# Nanobody mutations against a YbaB/EbfC family protein

The target was a YbaB/EbfC family DNA-binding protein from Actinomadura logoneensis.

Target sequence: MGMGDLDEAANRMSIIEDQVTEYTNRLDSAFALVSSSFFVGEIGDGLGTVVINGAGDLVEVNFAPERVCETRAQELSEKLMAALASARAEKFERLRGDLKRAAREIIF

Starting nanobody, numbered sequentially along the chain: QVQLQESGGGLVQPGGSLRLSCAASGTTIGIYLMGWYRQAPGKERELVASILSSGGTQYAESVEGRFTISRDNVKNTLYLQMNSLKPEDTAMYYCRDYTRGSWGQGTQVTVSS

Folding the sequences together gives this model.
């Protein structure tokens, strides 16, 4: 077991530490971007929109008044819930894509 | 019915600026979620910028710091100020009223030397 083997191991560890740091920074950036973003779910048939933030809180609901007045309350409720699910799905897809991008440089 | 008409597109050199306008009728854009999308030939339409009814904005990463979305409630008009334009910004630009799912006809922006 020679001194050259220990030097090579130390160099490999330093490279790994740098890559872990960069990976962590990219993940933090991806999470921060999603956290500062808004995600829109469209209520079907042009009835309106719902908007969530990166924490998943509902921050806006916008209705088209001319369409809402022609819509039964139960139908509006069902479409509103579907729009909210759509906004949540968009949030998860953007986060998944950003995390995949951040992770792609791990392999040596 | 909401009608959206974009204008202000054109040919511009790299590094140049353009301001797109979207005149809306049949709605007051200041109370609704609005946005700008773009579509380059052979590519999917992508979000460029959006503005909440509350005034909050968001931007695609590729345009952050170069583009600014705004609106004028008196003129009922949505704007996109585009600075430091690059050839990659070449596309048809569309205005959208998210609340009603309405699109404008589009205005062409071409960035070429």
């Amino acid at each position: 077991m020679g001194m050259g083997d220990l030097d090579e191991a130390a160099n490999r560890m330093s490279i790994i530490e740098d890559q872990v740091t960069e990976y962590t920074n990219r993940l933090d950036s991806a999470f921060a971007l999603v956290s500062s973003s808004f995600f829109v779910g469209e209520i079907g048939d042009g009835l309106g929109t719902v908007v969530i933030n990166g924490a998943g809180d509902l921050v806006e609901v916008n209705f088209a008044p001319e369409r809402v007045c022609e819509t039964r309350a139960q139908e509006l409720s069902e479409k509103l819930m579907a729009a909210l699910a759509s906004a949540r799905a968009e949030k998860f897809e953007r986060l998944r894509g950003d995390l995949k991008r951040a992770a792609r440089e791990i392999i040596f | 019915q909401v009608q959206l008409q974009e204008s202000g597109g054109g040919l511009v050199q790299p590094g140049g600026s353009l301001r797109l306008s979207c005149a809306a009728s049949g709605t007051t854009i200041g109370i609704y979620l609005m946005g700008w999308y773009r579509q380059a030939p052979g590519k999917e339409r992508e979000l460029v910028a959006s503005i909440l009814s509350s005034g909050g904005t968001q931007y695609a990463e590729s345009v952050e710091g170069r583009f600014t979305i705004s609106r004028d409630n008196v003129k009922n008009t949505l704007y996109l100020q585009m600075n430091s334009l690059k050839p990659e910004d070449t596309a048809m630009y569309y205005c959208r009223d998210y609340t009603r799912g309405s699109w404008g006809q589009g205005t062409q922006v071409t960035v070429s030397s």

All structures and outcomes here were computed, and none was measured in an experiment.

## 1. p.Thr99Val

The CDR3 mutation p.Thr99Val ranked about level with the starting design. Thr99 had formed a backbone-to-backbone hydrogen bond with target Gly48 and rested against Gly48, Asn62, Phe63 and Ala64. Valine, similar in shape but lacking the hydroxyl, kept that bond and the packing with Asn62 and Ala64. New CDR1 contacts with target Pro65 and Glu66 brought no net gain, and threonine stayed.

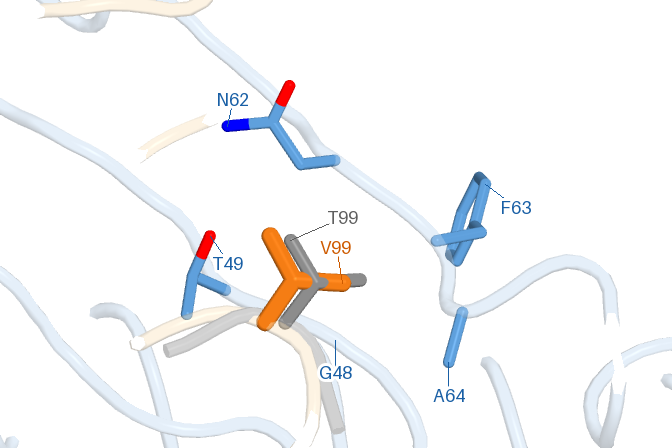
The p.Thr99Val site near target Gly48, Asn62, Phe63 and Ala64, with the old side chain gray, the new one orange and target residues blue. Only one of the repeated predictions is pictured each time, with dashes for its possible hydrogen bonds; a bond that most other predictions lack is treated as absent in the text.

## 2. p.Arg96Leu

With p.Arg96Leu in CDR3, the modelled interface was essentially unchanged in quality. Arginine had made a salt bridge with target Glu42, whereas leucine found no lasting partner. The nanobody shifted: its Leu33 moved from target Val40 to Val51, and its framework residues Tyr37 and Glu44 met target Leu33 and Ser29, respectively. These contacts may have offset the lost bridge. Arg96 was retained.

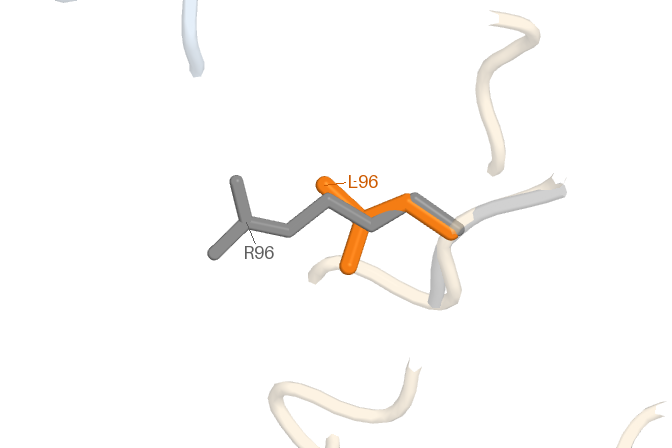
The p.Arg96Leu site, with the old binder laid onto the new pose and no target residue near enough to draw.

## 3. p.Ser54Trp

The CDR2 mutation p.Ser54Trp ranked far worse and was discarded. Ser54 had made a backbone hydrogen bond with Glu60, on a target strand, but the tryptophan variant could not be placed reliably. A large indole ring probably did not fit where the loop approached the strand so closely.

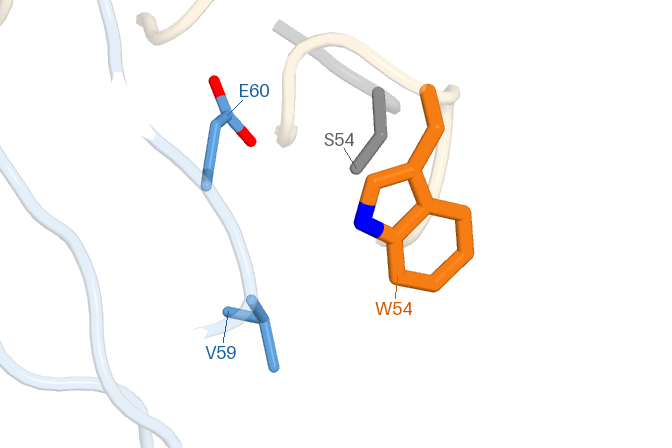
The p.Ser54Trp site beside target Val59 and Glu60.

## 4. p.Arg96Ser and p.Arg100Gln

When p.Arg96Ser and p.Arg100Gln were introduced together in CDR3, the modelled interface deteriorated sharply. Arg96 had paired with target Glu42, while Arg100 had paired with Glu66 and lain against Ala64. Neutral replacements could form neither salt bridge, and no dependable binding position emerged. Losing Arg96 had been tolerated in trial 2, but Arg100 was never changed alone, so the blame could not be assigned to it. Both arginines stayed.

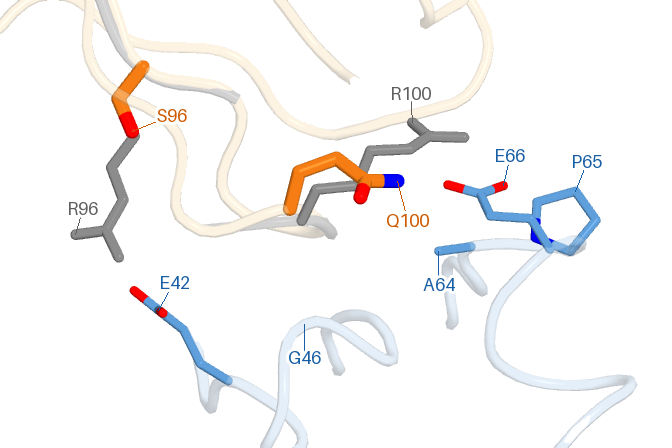
The p.Arg96Ser and p.Arg100Gln variant laid onto the earlier pose, with target Glu42, Gly46, Ala64, Pro65 and Glu66.

## 5. p.Tyr32Arg

In CDR1, p.Tyr32Arg ranked much worse than the best design so far. Tyr32 had only grazed target Asn62, Phe63 and Pro65, yet with arginine the placement of the whole nanobody became uncertain. Such light contacts did not explain the size of the loss. Perhaps the ring supported the loop, or a charge suited this uncharged patch poorly. Tyrosine was kept.

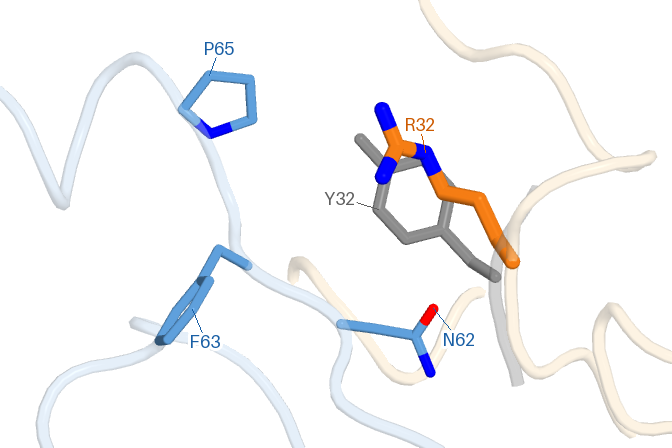
The p.Tyr32Arg site near target Asn62, Phe63 and Pro65.

## 6. p.Tyr98Asp

The modelled interface deteriorated with p.Tyr98Asp in CDR3. Tyrosine had leaned on target Val40, and the aspartate variant gave no trustworthy arrangement of the complex. Aspartate offered little nonpolar surface and brought a negative charge near target Glu42, either of which could have contributed. The mutation was dropped.

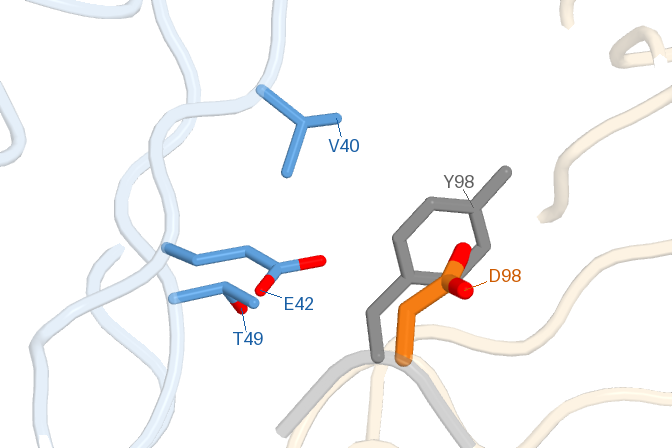
The p.Tyr98Asp site with target Val40, Glu42 and Thr49.

## 7. p.Ile29Tyr and p.Ser53Glu

Together, p.Ile29Tyr in CDR1 and p.Ser53Glu in CDR2 ranked better, and this variant became the best design so far. Ile29 had lacked a stable contact, whereas tyrosine reached Pro65 and Glu66 on a target helix. Aromatic rings often stack well on proline. Nearby, binder Thr27 gained a hydrogen bond to Glu66, and binder Tyr32 settled against Pro65.

At position 53, glutamate preserved the backbone hydrogen bond to target Glu60 but lost serine's side-chain bond and put like charges close together. The chemistry pointed to tyrosine as the helpful mutation, although this trial could not separate the two.

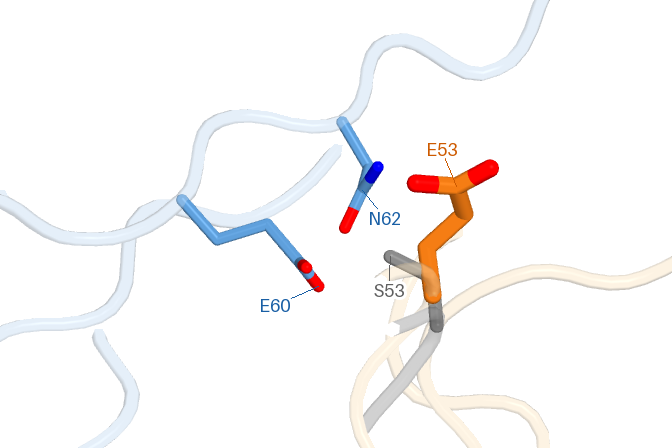
The p.Ser53Glu site beside target Glu60 and Asn62.

## 8. p.Leu52Tyr

A large deterioration of the modelled interface followed p.Leu52Tyr in CDR2. Leucine had nestled against Phe38 and Val51, a hydrophobic patch on the target's strands. With tyrosine, the complex could no longer be modelled with confidence. The longer, rigid side chain and its hydroxyl probably fitted this patch badly, and Leu52 remained.

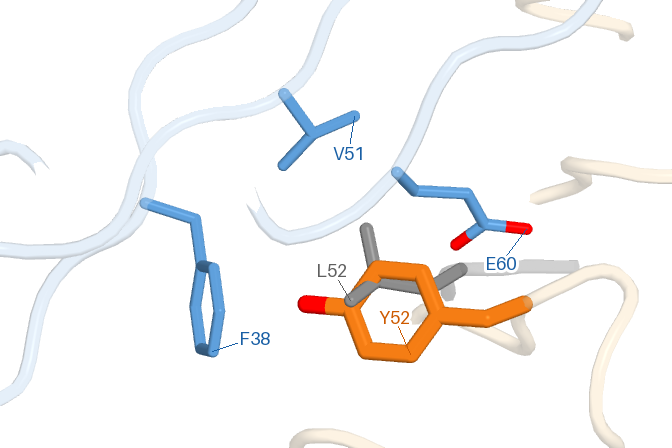
The p.Leu52Tyr site with target Phe38, Val51 and Glu60.

## 9. p.Gly101Arg

The CDR3 mutation p.Gly101Arg left the ranking about where it was. Glycine had merely brushed target Gly46. Arginine lay along Glu42, Asp45 and Gly46 and formed salt bridges with the acidic pair. The contacts did not explain the lack of benefit, though surface salt bridges often barely repay the cost of shedding water and ordering a flexible side chain. Glycine stayed.

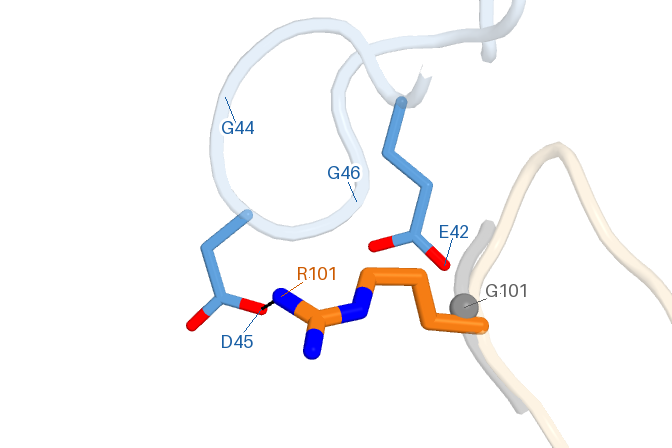
The p.Gly101Arg site near target Glu42, Gly44, Asp45 and Gly46.

## 10. p.Leu33Val

The modelled interface improved with p.Leu33Val in CDR1, which was carried forward. Leucine had touched target Val40 and Thr49, while the shorter valine touched only Val40. Binder Glu53 also gained a hydrogen bond to target Asn62. Trimming the side chain may have relieved crowding and let the neighbouring loop sit more comfortably.

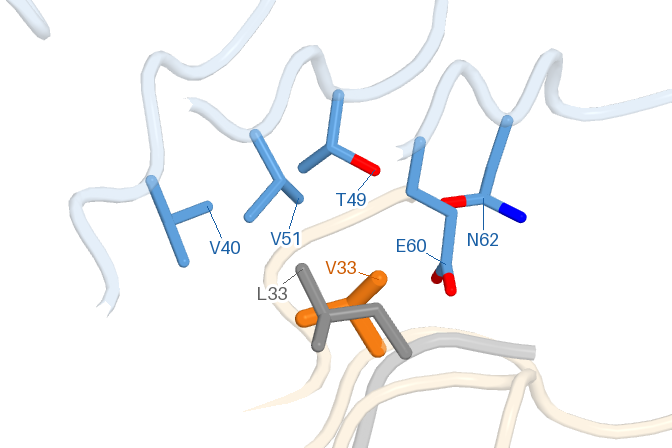
The p.Leu33Val site with target Val40, Thr49, Val51, Glu60 and Asn62.

## 11. p.Glu53Ser

Restoring serine through p.Glu53Ser made no appreciable difference to the ranking. The backbone hydrogen bond to target Glu60 persisted, while both the like-charge pairing with Glu60 and the hydrogen bond to Asn62 disappeared. These changes may have cancelled out. Glu53 stayed, but the result suggested that Tyr29 had supplied the gain in trial 7, with the caveat that position 33 had since changed.

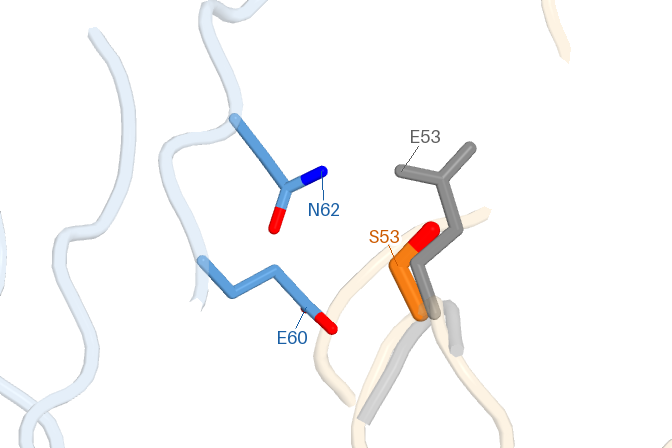
The p.Glu53Ser site beside target Glu60 and Asn62.

## 12. p.Glu53Leu

At the same position, p.Glu53Leu ranked worse and was not kept. Leucine maintained the backbone bond to target Glu60 and rested against Asn62, but could not hydrogen-bond to it as glutamate had. Binder Thr99 also lost its hydrogen bond to target Thr49 and its packing with Asn62. Since serine had managed without the Asn62 bond, the likelier problem was nonpolar bulk in a polar site.

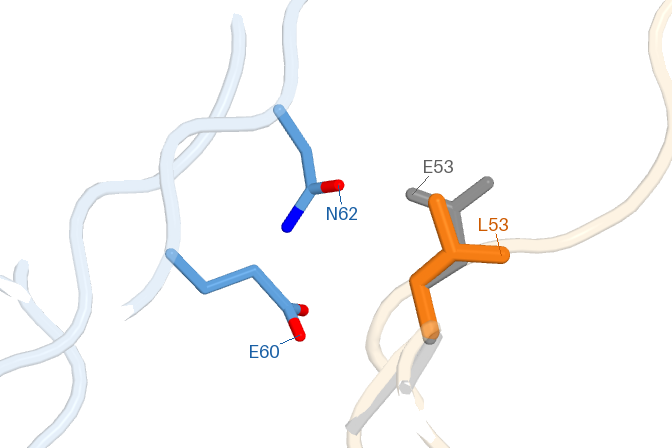
The p.Glu53Leu site beside target Glu60 and Asn62.

## 13. p.Val33Ile

With p.Val33Ile, the modelled interface deteriorated. Isoleucine kept valine's contact with target Val40 and also reached Thr49, just as leucine had. Both larger residues thus touched more of the target yet ranked below valine, which suggested that space was limited. Val33 was retained.

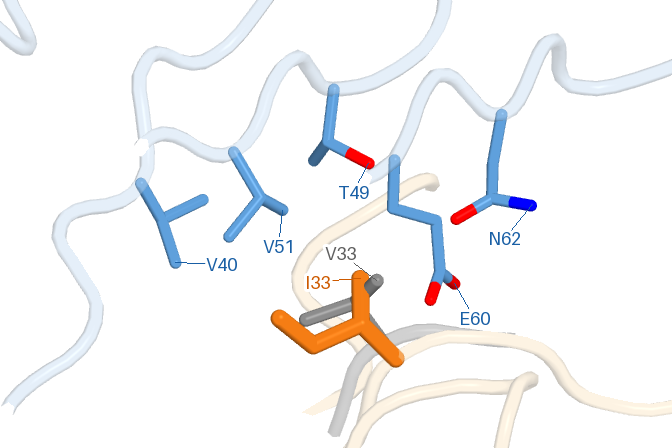
The p.Val33Ile site with target Val40, Thr49, Val51, Glu60 and Asn62.

## 14. p.Val33Ser

The mutation p.Val33Ser ranked far below the best design so far. Serine exchanged the packing with target Val40 for a hydrogen bond to Glu60. Binder Leu52 gained contact with Glu60, and binder Tyr98 a backbone bond to Thr49. However, CDR1 loosened: Thr27 and Tyr29 lost their contacts with target Glu66, and Tyr32 left Asn62. Small size was apparently insufficient without nonpolar character, and valine stayed.

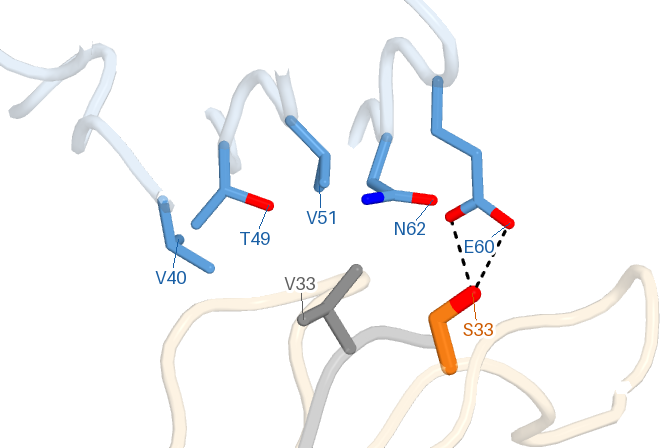
The p.Val33Ser site with target Val40, Thr49, Val51, Glu60 and Asn62.

## 15. p.Glu53Thr

The modelled interface held steady with p.Glu53Thr. Threonine kept the backbone bond to target Glu60 and the hydrogen bond to Asn62, and replaced the like-charge pairing with a side-chain bond to Glu60. Why this tidier chemistry brought no gain was unclear. Glu53 remained, though all the polar residues tried there had performed similarly.

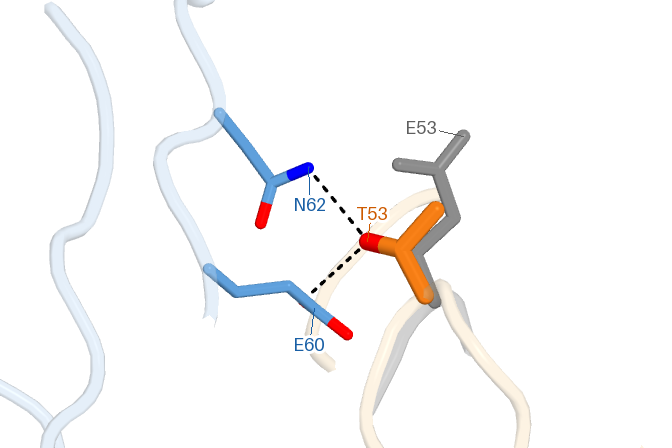
The p.Glu53Thr site beside target Glu60 and Asn62.

## 16. p.Tyr98Ile

In CDR3, p.Tyr98Ile ranked better and was adopted. Tyrosine had by then lain against target Val40 and Glu42, whereas isoleucine touched only Glu42. Binder Gln58 gained a hydrogen bond to target Ser37, while binder Val33 lost contact with Val40 and binder Thr99 with Ala64. These contacts did not clearly explain the gain. Taken with the aspartate result, it suggested that the position suited nonpolar surface but needed no aromatic ring.

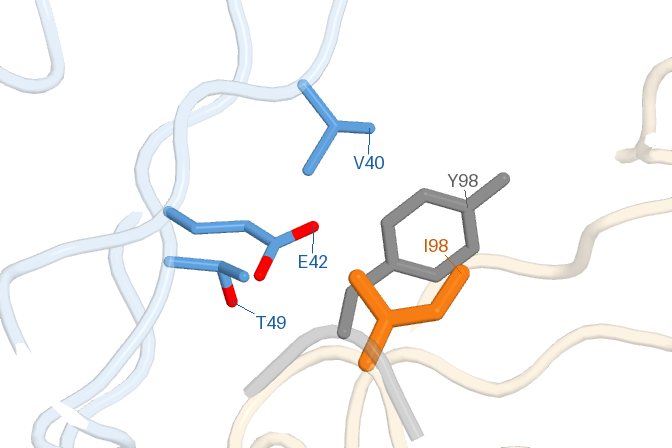
The p.Tyr98Ile site with target Val40, Glu42 and Thr49.

## The final design

The best design overall carried p.Ile29Tyr, p.Leu33Val, p.Ser53Glu and p.Tyr98Ile. It ranked far better than the starting nanobody, and its interface was predicted with moderate confidence.

Final sequence: QVQLQESGGGLVQPGGSLRLSCAASGTTYGIYVMGWYRQAPGKERELVASILESGGTQYAESVEGRFTISRDNVKNTLYLQMNSLKPEDTAMYYCRDITRGSWGQGTQVTVSS

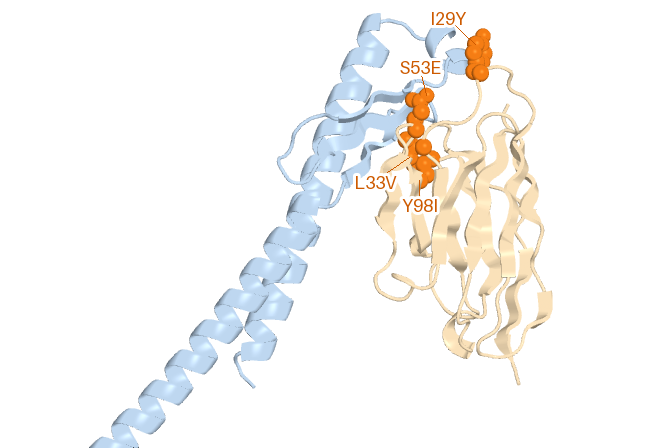
The whole final complex, with the target pale blue, the binder pale orange and side chains that differ from the start as orange spheres.

## What the predictions favored for this target

On the target's strands, the predictions favored nonpolar side chains of modest size: binder Leu52 against Phe38 and Val51, valine at binder position 33, and isoleucine at 98 beside Glu42. Near target Pro65, they favored aromatic rings at binder position 32 and probably at 29.

Polar contacts completed the modelled interface. Target Glu60 and Asn62 suited a small Ser54 and a polar residue at binder position 53, whether serine, threonine or glutamate. Binder Gln58 hydrogen-bonded to target Ser37, Arg94 and the Phe38 backbone, while binder Thr99 bonded to the Gly48 backbone and Thr49. Binder Arg96 and Arg100 paired with target Glu42 and Glu66, although an added arginine at 101 brought no predicted benefit.

The predictions disfavored tyrosine at binder position 52, tryptophan at 54, leucine at 53, arginine at 32, aspartate at 98, a larger or polar residue at 33, and the loss of both CDR3 arginines together. Overall, they favored side chains matched to each site in size and polarity over those that simply made more contacts.